Designing a binder for RbsR, the ribose operon repressor

The target is a bacterial protein, the ribose operon repressor RbsR: MLSANKVAGVIIASHTQNLDKKINIDAPVISIDRIISPDIPAICSDNYQGGVLAAEHLISKGCKKLAHISGSIHLNMDANKRYYGFRDVCEKKGIPHVLIDATEEQFLSMNYESIINILLDNHPDVDGIFTSNDIIAAQAITTCSKRGIKVPEQIKVVGYDDIDLCKIYNPAITTIRQSIDDICMYAVESIISKVENNKPIPSCIIFPVTLIERETT
The binder we begin from is a 68-residue minibinder: ERKRRRKKLKILIIVFQDLDRILEKLIQILIKRNAPDVQVIVDADNLEEFRREVDDDRRRKFRVRRIR

The predicted pose of the binder on its target:
């Protein structure tokens, strides 16, 4: 248990369970990407809109049946809204979709090959895949390649985050960019302002996302 | 002038393994803000070990550690 008396502020970007009960800190706390408790301010991307953008893009590219591969539905993560945005677009436009959720073990190990193969085996008519992060997207592209499936020609793929790998992968990965620089700046400035000037931190702040089109769609 | 940045101002950062970009950016911002006593924990699964290290080890550095 951390001593709050020796820490001026806390920035959390973790999905560790019961973290609010494991930290007894009498200092300002801000959370990135996760709603830990009602008393802890949270900074998130507009994850619902991220899912909307992904689904709209895949549909605009002519995809007829979509899939979402998630690593977080059973966790209390704001990232679950990525699926909800994607789902709502699919339902509104009458596009069939499936959800494949990674186990916690698969999520923590970042090994998604088996659930990607299950998706491709059980739903061979899927032609557009939206993944909760770019690591899943990269593994989906590699798994398609091992099976002789061409990306983007046969299956289109959209990731999430816009990590540096997206620019250099072959094909380069279409993704949803988070405003990481702005999120981190806000987190640091909010904590410092609370500590130094007792300025209240808003309970929830949402930063925009953008679609970055590359070669996988 | 009334307020001076303390060497005792500690900002604790708890980051999970796949958020390296967030961790790196947070550290860059804190260094730029001249926050001289920043302590970083990656992956808080072992919070009690971290607590002992914070209290006892005056050689605390900008050290990032992940469970991976």
């Amino acid at each position: 248990m951390l001593s709050a008396n020796k820490v001026a502020g806390v920035i959390i970007a973790s999905h560790t369970q019961n973290l609010d009960k494991k930290i007894n800190i009498d200092a300002p706390v801000i959370s990135i990407d996760r709603i830990i408790s009602p008393d802890i301010p949270a900074i998130c991307s507009d994850n619902y809109q991220g899912g909307v953008l992904a689904a709209e893009h895949l549909i605009s590219k002519g995809c007829k049946k979509l899939a979402h591969i998630s690593g977080s539905i059973h966790l209390n993560m704001d990232a679950n809204k990525r699926y909800y945005g994607f789902r709502d677009v699919c339902e509104k436009k009458g596009i069939p979709h499936v959800l494949i959720d990674a186990t916690e073990e698969q999520f923590l190990s970042m090994n998604y090959e088996s659930i990607i193969n299950i998706l491709l085996d059980n739903h061979p008519d899927v032609d557009g895949i939206f993944t909760s992060n770019d690591i899943i997207a990269a593994q989906a592209i590699t798994t398609c390649s091992k099976r002789g499936i061409k990306v983007p020609e046969q299956i289109k793929v959209v990731g999430y985050d816009d990590i540096d790998l997206c620019k250099i992968y072959n094909p380069a990965i279409t993704t949803i960019r988070q405003s990481i620089d702005d999120i981190c700046m806000y987190a640091v400035e909010s904590i410092i302002s609370k500590v130094e000037n007792n300025k209240p931190i808003p309970s929830c702040i949402i930063f925009p996302v953008t679609l970055i089109e590359r070669e996988t769609t | 002038e009334r307020k001076r940045r303390r060497k005792k101002l500690k900002i604790l950062i708890i980051v999970f393994q796949d958020l390296d970009r967030i961790l790196e950016k947070l550290i860059q911002i804190l260094i730029k803000r001249n926050a001289p006593d920043v302590q970083v924990i990656v992956d808080a699964d072992n919070l009690e070990e971290f607590r002992r290290e914070v209290d006892d080890d005056r050689r605390r550095k900008f050290r990032v550690r992940r469970i991976r």
Everything said here about structure or binding is a computed prediction, and no assay has tested any of it.

Round one takes the starting binder as the baseline and makes two replacements: I11V in the first strand and D55N in a loop. Choose one label for the pair: beneficial, detrimental, or neutral. Prediction: neutral. The baseline stays. The model cannot place either version on the target with confidence, so there are no contacts to reason from. The chemistry is modest in any case: V11 is a slightly smaller greasy side chain, and N55 gives up a negative charge.

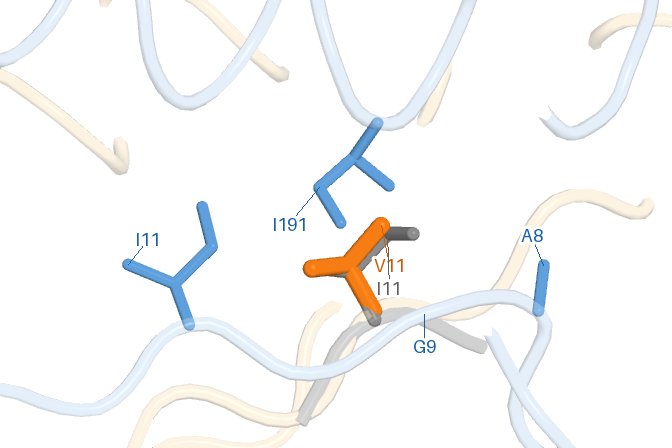
I11V, with the old side chain in gray, the new one in orange and the target's A8, G9, I11 and I191 in blue. Each close-up shows one of several predicted models, with close polar atoms joined by dashes; the description keeps to bonds found in a majority of the models.

Round two turns to the third helix, with L47I and E48I. Does this variant show enhanced affinity over the baseline? Prediction: no, comparable. The baseline stays. The new pose can be read, and in it neither I47 nor I48 keeps a lasting contact with the target. Swapping a charged E48 for a greasy residue probably matters little to binding if the position faces no partner.

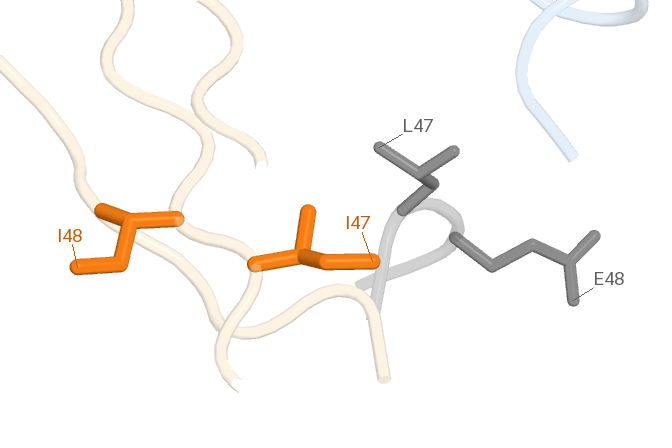
L47I and E48I, with the old binder laid onto the new pose; no target residue is close enough to be drawn.

Round three pairs L9N, in the loop before the first strand, with L47Q in the third helix. We are trying to decide which designs to keep, so should this one bind the target worse than the baseline? Prediction: no, about the same. The baseline stays. Both replacements trade a greasy side chain for a polar one, but neither version has a trustworthy pose, so the contacts cannot say why the result is flat.

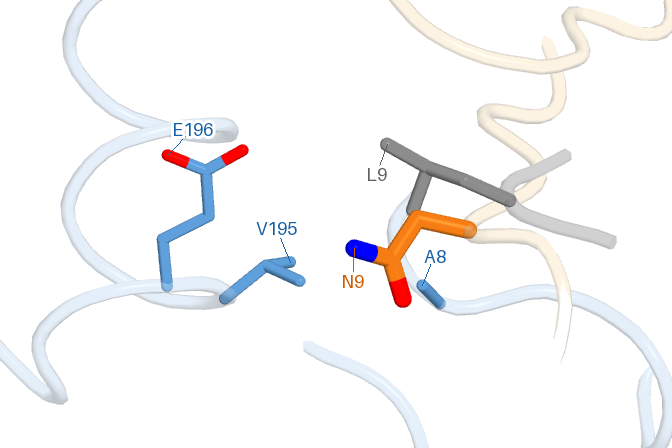
L9N, drawn with the target's A8, V195 and E196.

Round four makes K7R in the first helix and L19Y in the loop after the first strand. Does the variant gain or lose affinity for the target compared with the baseline? Prediction: it gains affinity, and it becomes the new baseline. Y19 now rests against the target's A13, H15 and D33 and hydrogen-bonds to D33, while R7 holds no lasting contact. Tyrosine can offer both an aromatic face and a polar hydroxyl, which may suit this mixed patch. The two replacements came together, though, so the credit is not settled.

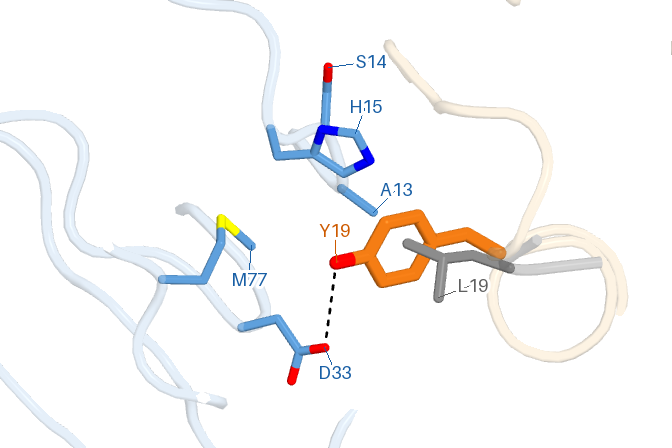
L19Y, drawn with the target's A13, S14, H15, D33 and M77.

Round five makes R6K in the first helix and D18N in the loop beside Y19. Assuming this variant were built, would it beat the baseline at binding the target? Prediction: probably not; they'd be even. The baseline stays. R6 had a salt bridge with the target's E196, and K6, though still positively charged, does not hold it. D18 only grazed H15 and F107, and N18 only grazes M110. The lost salt bridge carries no visible penalty here, so perhaps it contributes little by itself, or the other replacement offsets it.

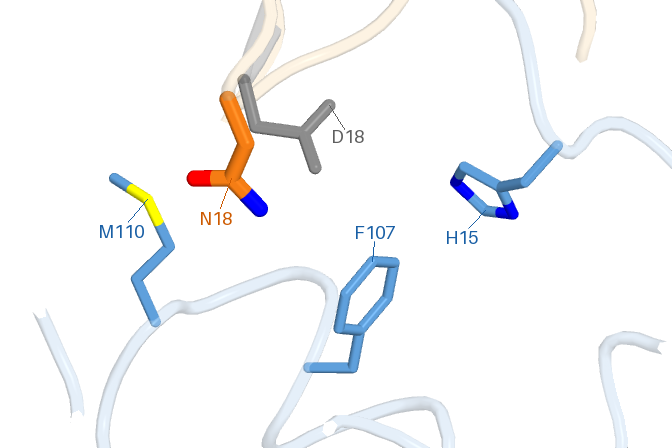
D18N, drawn with the target's H15, F107 and M110.

Round six changes four positions at once: I11V and L12D in the first strand, Y19E in the loop, and K25R in the second helix. Label the variant as gain, loss, or neutral with respect to binding. Prediction: loss. The baseline stays. There, I11 lies on the target's G9 and I11, L12 lies on V7 and V10 while its backbone bonds to the backbones of G9 and I11, Y19 has its contacts with A13, H15 and D33, and K25 pairs with D181. The variant has no confident pose, so none of this can be traced further. A charged D12 in place of a greasy residue facing V7 and V10 is a plausible culprit, but four replacements share the blame.

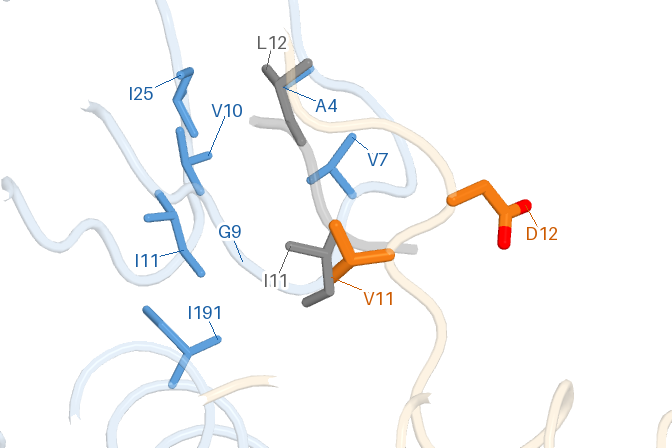
L12D and I11V, with the variant laid onto the earlier design's pose, near the target's V7, G9, V10, I11 and I191.

Round seven is gentler: I13V in the first strand and D18A in the loop. Choose one label: beneficial, detrimental, or neutral. Prediction: detrimental. The baseline stays. V13 keeps the same light touch on the target's I11 that I13 had. A18 loses the faint contacts D18 made with H15 and F107, and alanine is small enough that this is no surprise. Elsewhere the binder's R51 picks up the target's M1. These are small changes, and they do not fully explain the drop.

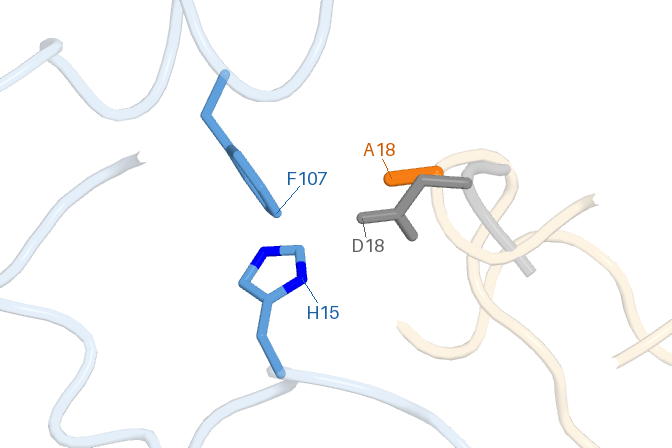
D18A, drawn with the target's H15 and F107.

Round eight makes I11F in the first strand and R21N in the second helix. Does this variant show enhanced affinity over the baseline? Prediction: yes, enhanced, and by a large margin. It is the new baseline. I11 lay on the target's G9 and I11; F11 keeps G9 and reaches I191, I192 and V195. A larger, aromatic side chain probably covers more of that greasy helix. R21 gives up a hydrogen bond to the backbone of D161 and its packing on I163, and N21 merely grazes I180. Nearby, R6 now meets I192, L9 meets V195 and K25 meets I180. F11 looks like the likelier source of the gain, but no variant separates the pair.

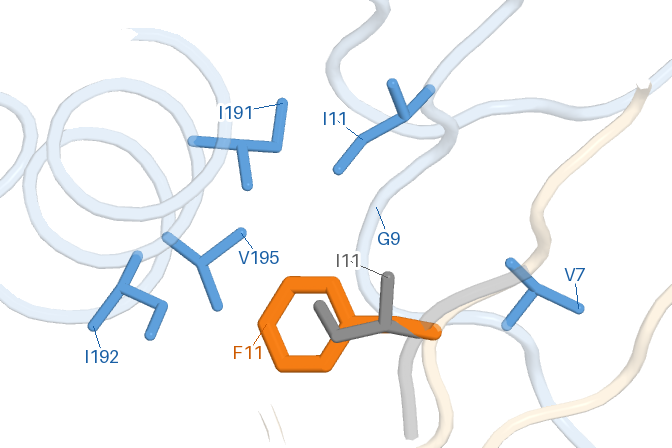
I11F, drawn with the target's V7, G9, I11, I191, I192 and V195.

Round nine makes D18F in the loop and I22T in the second helix. We are deciding which designs to keep, so should this one bind worse than the baseline? Prediction: yes, far worse. The baseline stays. F18 finds no lasting partner on the target. I22 sat firmly against I32, I180 and C184, and T22 has only light touches there and on A13. Threonine is smaller and more polar, which may suit this greasy pocket poorly. R6 also loses I192 and its salt bridge with E196, while L9 gains E196 and Y19 gains I135.

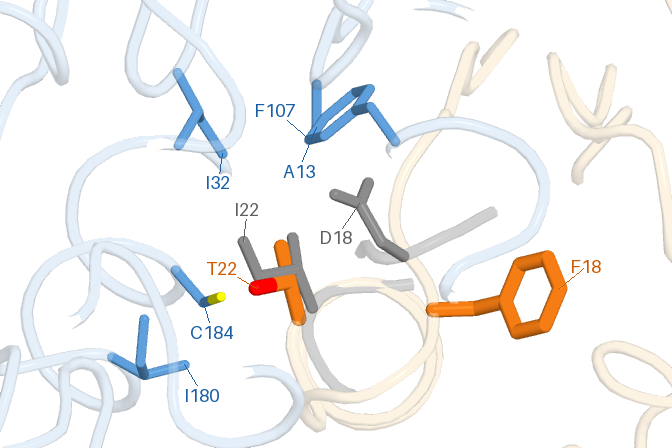
I22T and D18F, drawn with the target's A13, I32, F107, I180 and C184.

Round ten makes K25R in the second helix and I67N near the binder's tail. Does the variant gain or lose affinity compared with the baseline? Prediction: it loses affinity, heavily. The baseline stays. R25 keeps the salt bridge with the target's D181 and the contact with C184, but not the one with I180. N67 loses I67's light touch on the target's L19 and K22, and R6 lets go of I192, while Q17 gains M110. The charge at position 25 is preserved, so charge alone does not explain the fall, and these contacts seem too slight to account for its size.

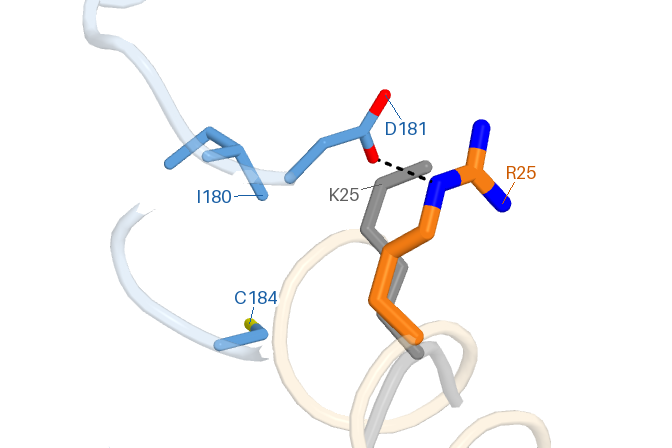
K25R, drawn with the target's I180, D181 and C184.

Round eleven makes L9Y in the loop and L26Y in the second helix. Assuming this variant were built, would it beat the baseline? Prediction: probably not; it would fall far short. The baseline stays. L9 lies on the target's A8 and V195, and L26 on I11, I32 and C184. The variant has no confident pose. Tyrosine is bulkier than leucine and carries a hydroxyl, so one or both sites may have no room for it, but the pair cannot be told apart.

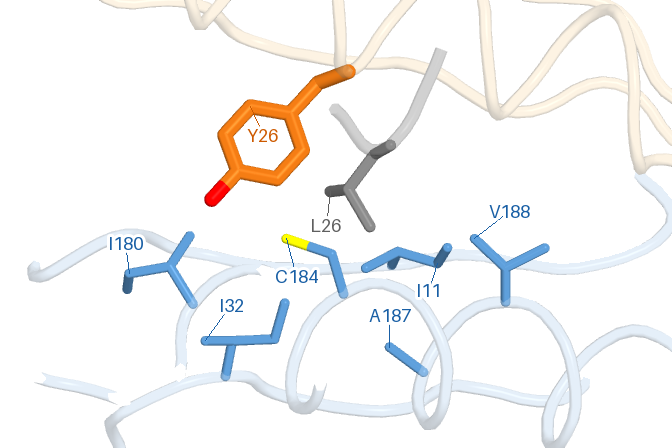
L26Y, with the variant laid onto the earlier design's pose, near the target's I11, I32, I180, C184 and V188.

Round twelve makes F16Q in the loop after the first strand, and I67Y. Gain, loss, or neutral? Prediction: loss. The baseline stays. The backbone bond between position 16 and the target's A13 survives, and so does the contact with H15, but Q16 no longer reaches L108. Y67 has no lasting contact, and R6 loses I192. Glutamine lacks the aromatic, greasy surface of phenylalanine, which may be part of the cost.

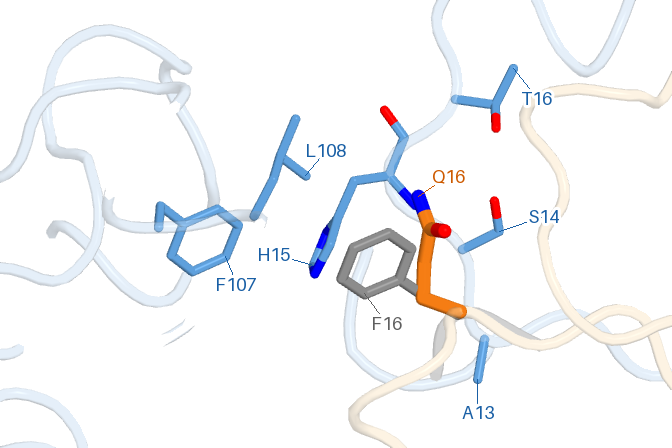
F16Q, drawn with the target's A13, S14, H15, T16, F107 and L108.

Round thirteen returns to the same two positions with F16D and I67L. Beneficial, detrimental, or neutral? Prediction: detrimental. The baseline stays. D16 keeps the backbone bond with A13 and adds hydrogen bonds to S14 and to the backbone of H15, yet it loses the packing on H15 and L108. L67 has no lasting contact, R6 loses both I192 and E196, and K25 loses I180. The new polar bonds evidently do not make up for everything else that changes.

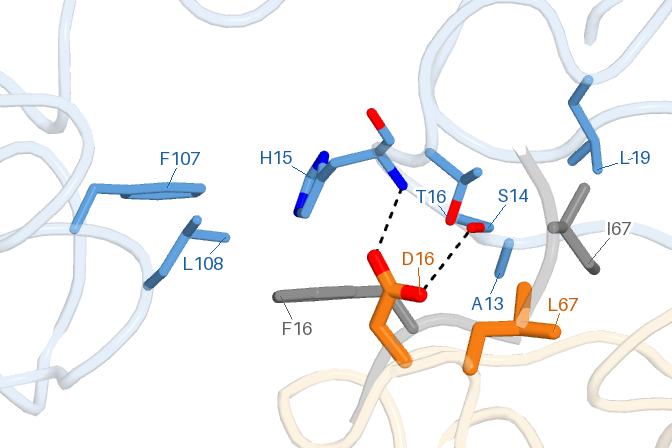
F16D and I67L, drawn with the target's A13, S14, H15, T16, L19, F107 and L108.

Round fourteen makes four replacements: L12V in the first strand, D18F in the loop, V38I in the second strand and D45P in a loop. Does the variant show enhanced affinity over the baseline? Prediction: yes, enhanced. It is the new baseline. V12 keeps every contact L12 had. F18 now lies on the target's M110, a greasy match for an aromatic ring, whereas D18 only grazed F107. I38 and P45 have no lasting contact. The pose shifts: D43 gains a hydrogen bond to the backbone of T16, while I22 loses I32 and K25 loses I180. Which replacement helps remains open.

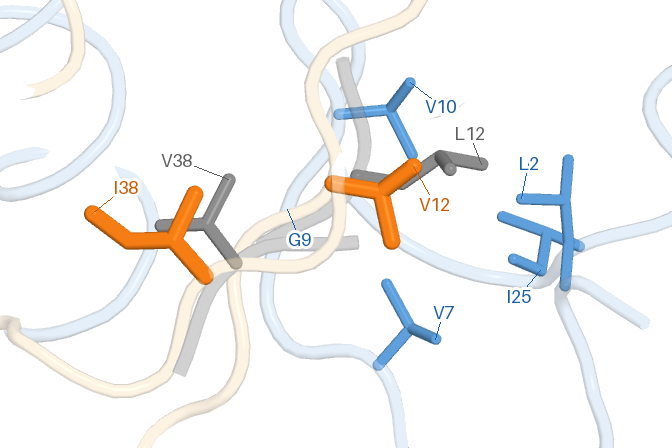
L12V and V38I, drawn with the target's L2, V7, G9, V10 and I25.

Round fifteen makes K10P in the first strand and I41L in the second. Should this one bind worse than the baseline? Prediction: yes, far worse. The baseline stays. P10 keeps the backbone bond with the target's A8 and adds contact with V7, and L41 gains L2. But the pose shifts. L9 swaps V195 for K6 and V7, F11 adds A8, and R6 loses I192 and its salt bridge with E196. Losing that grip on the target's helix may cost more than the new contacts repay.

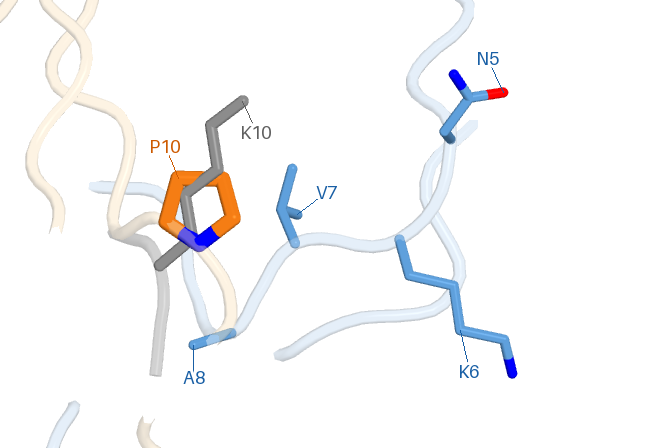
K10P, drawn with the target's N5, K6, V7 and A8.

The best design overall is therefore the one from round fourteen, predicted to bind far better than the start, with a confident modelled interface: ERKRRRRKLKFVIIVFQFYDNILEKLIQILIKRNAPDIQVIVDAPNLEEFRREVDDDRRRKFRVRRIR

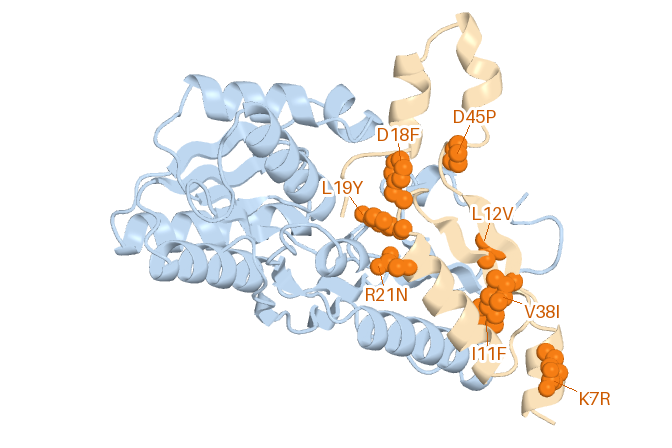
The whole final complex, target in pale blue and binder in pale orange, with the side chains that differ from the start as orange spheres.

So what does this target want from a binder? The predictions favor a greasy first strand laid along the target's own strand, with V12 and I14 on V7, V10 and I12 and backbone bonds running from A8 to A13. They favor a large aromatic at position 11, facing I191, I192 and V195. In the second helix they favor greasy side chains at 22, 26, 29 and 30, against I11, I32, I180, C184 and V188, though 29 and 30 were never varied. Positive charges suit the acidic D181, E189 and E196, through K25, R33 and R6, but R6K cost nothing visible, and K25R sat in two losing variants despite keeping its charge. In the loops, Y19 and F16 look worth keeping, and F18 helps only in some company: it appears in one far weaker variant and one better one. What to avoid, with the doubt that shared replacements leave, is a charge at 12, a polar residue at 16 or 22, tyrosine at 9 or 26, and proline at 10.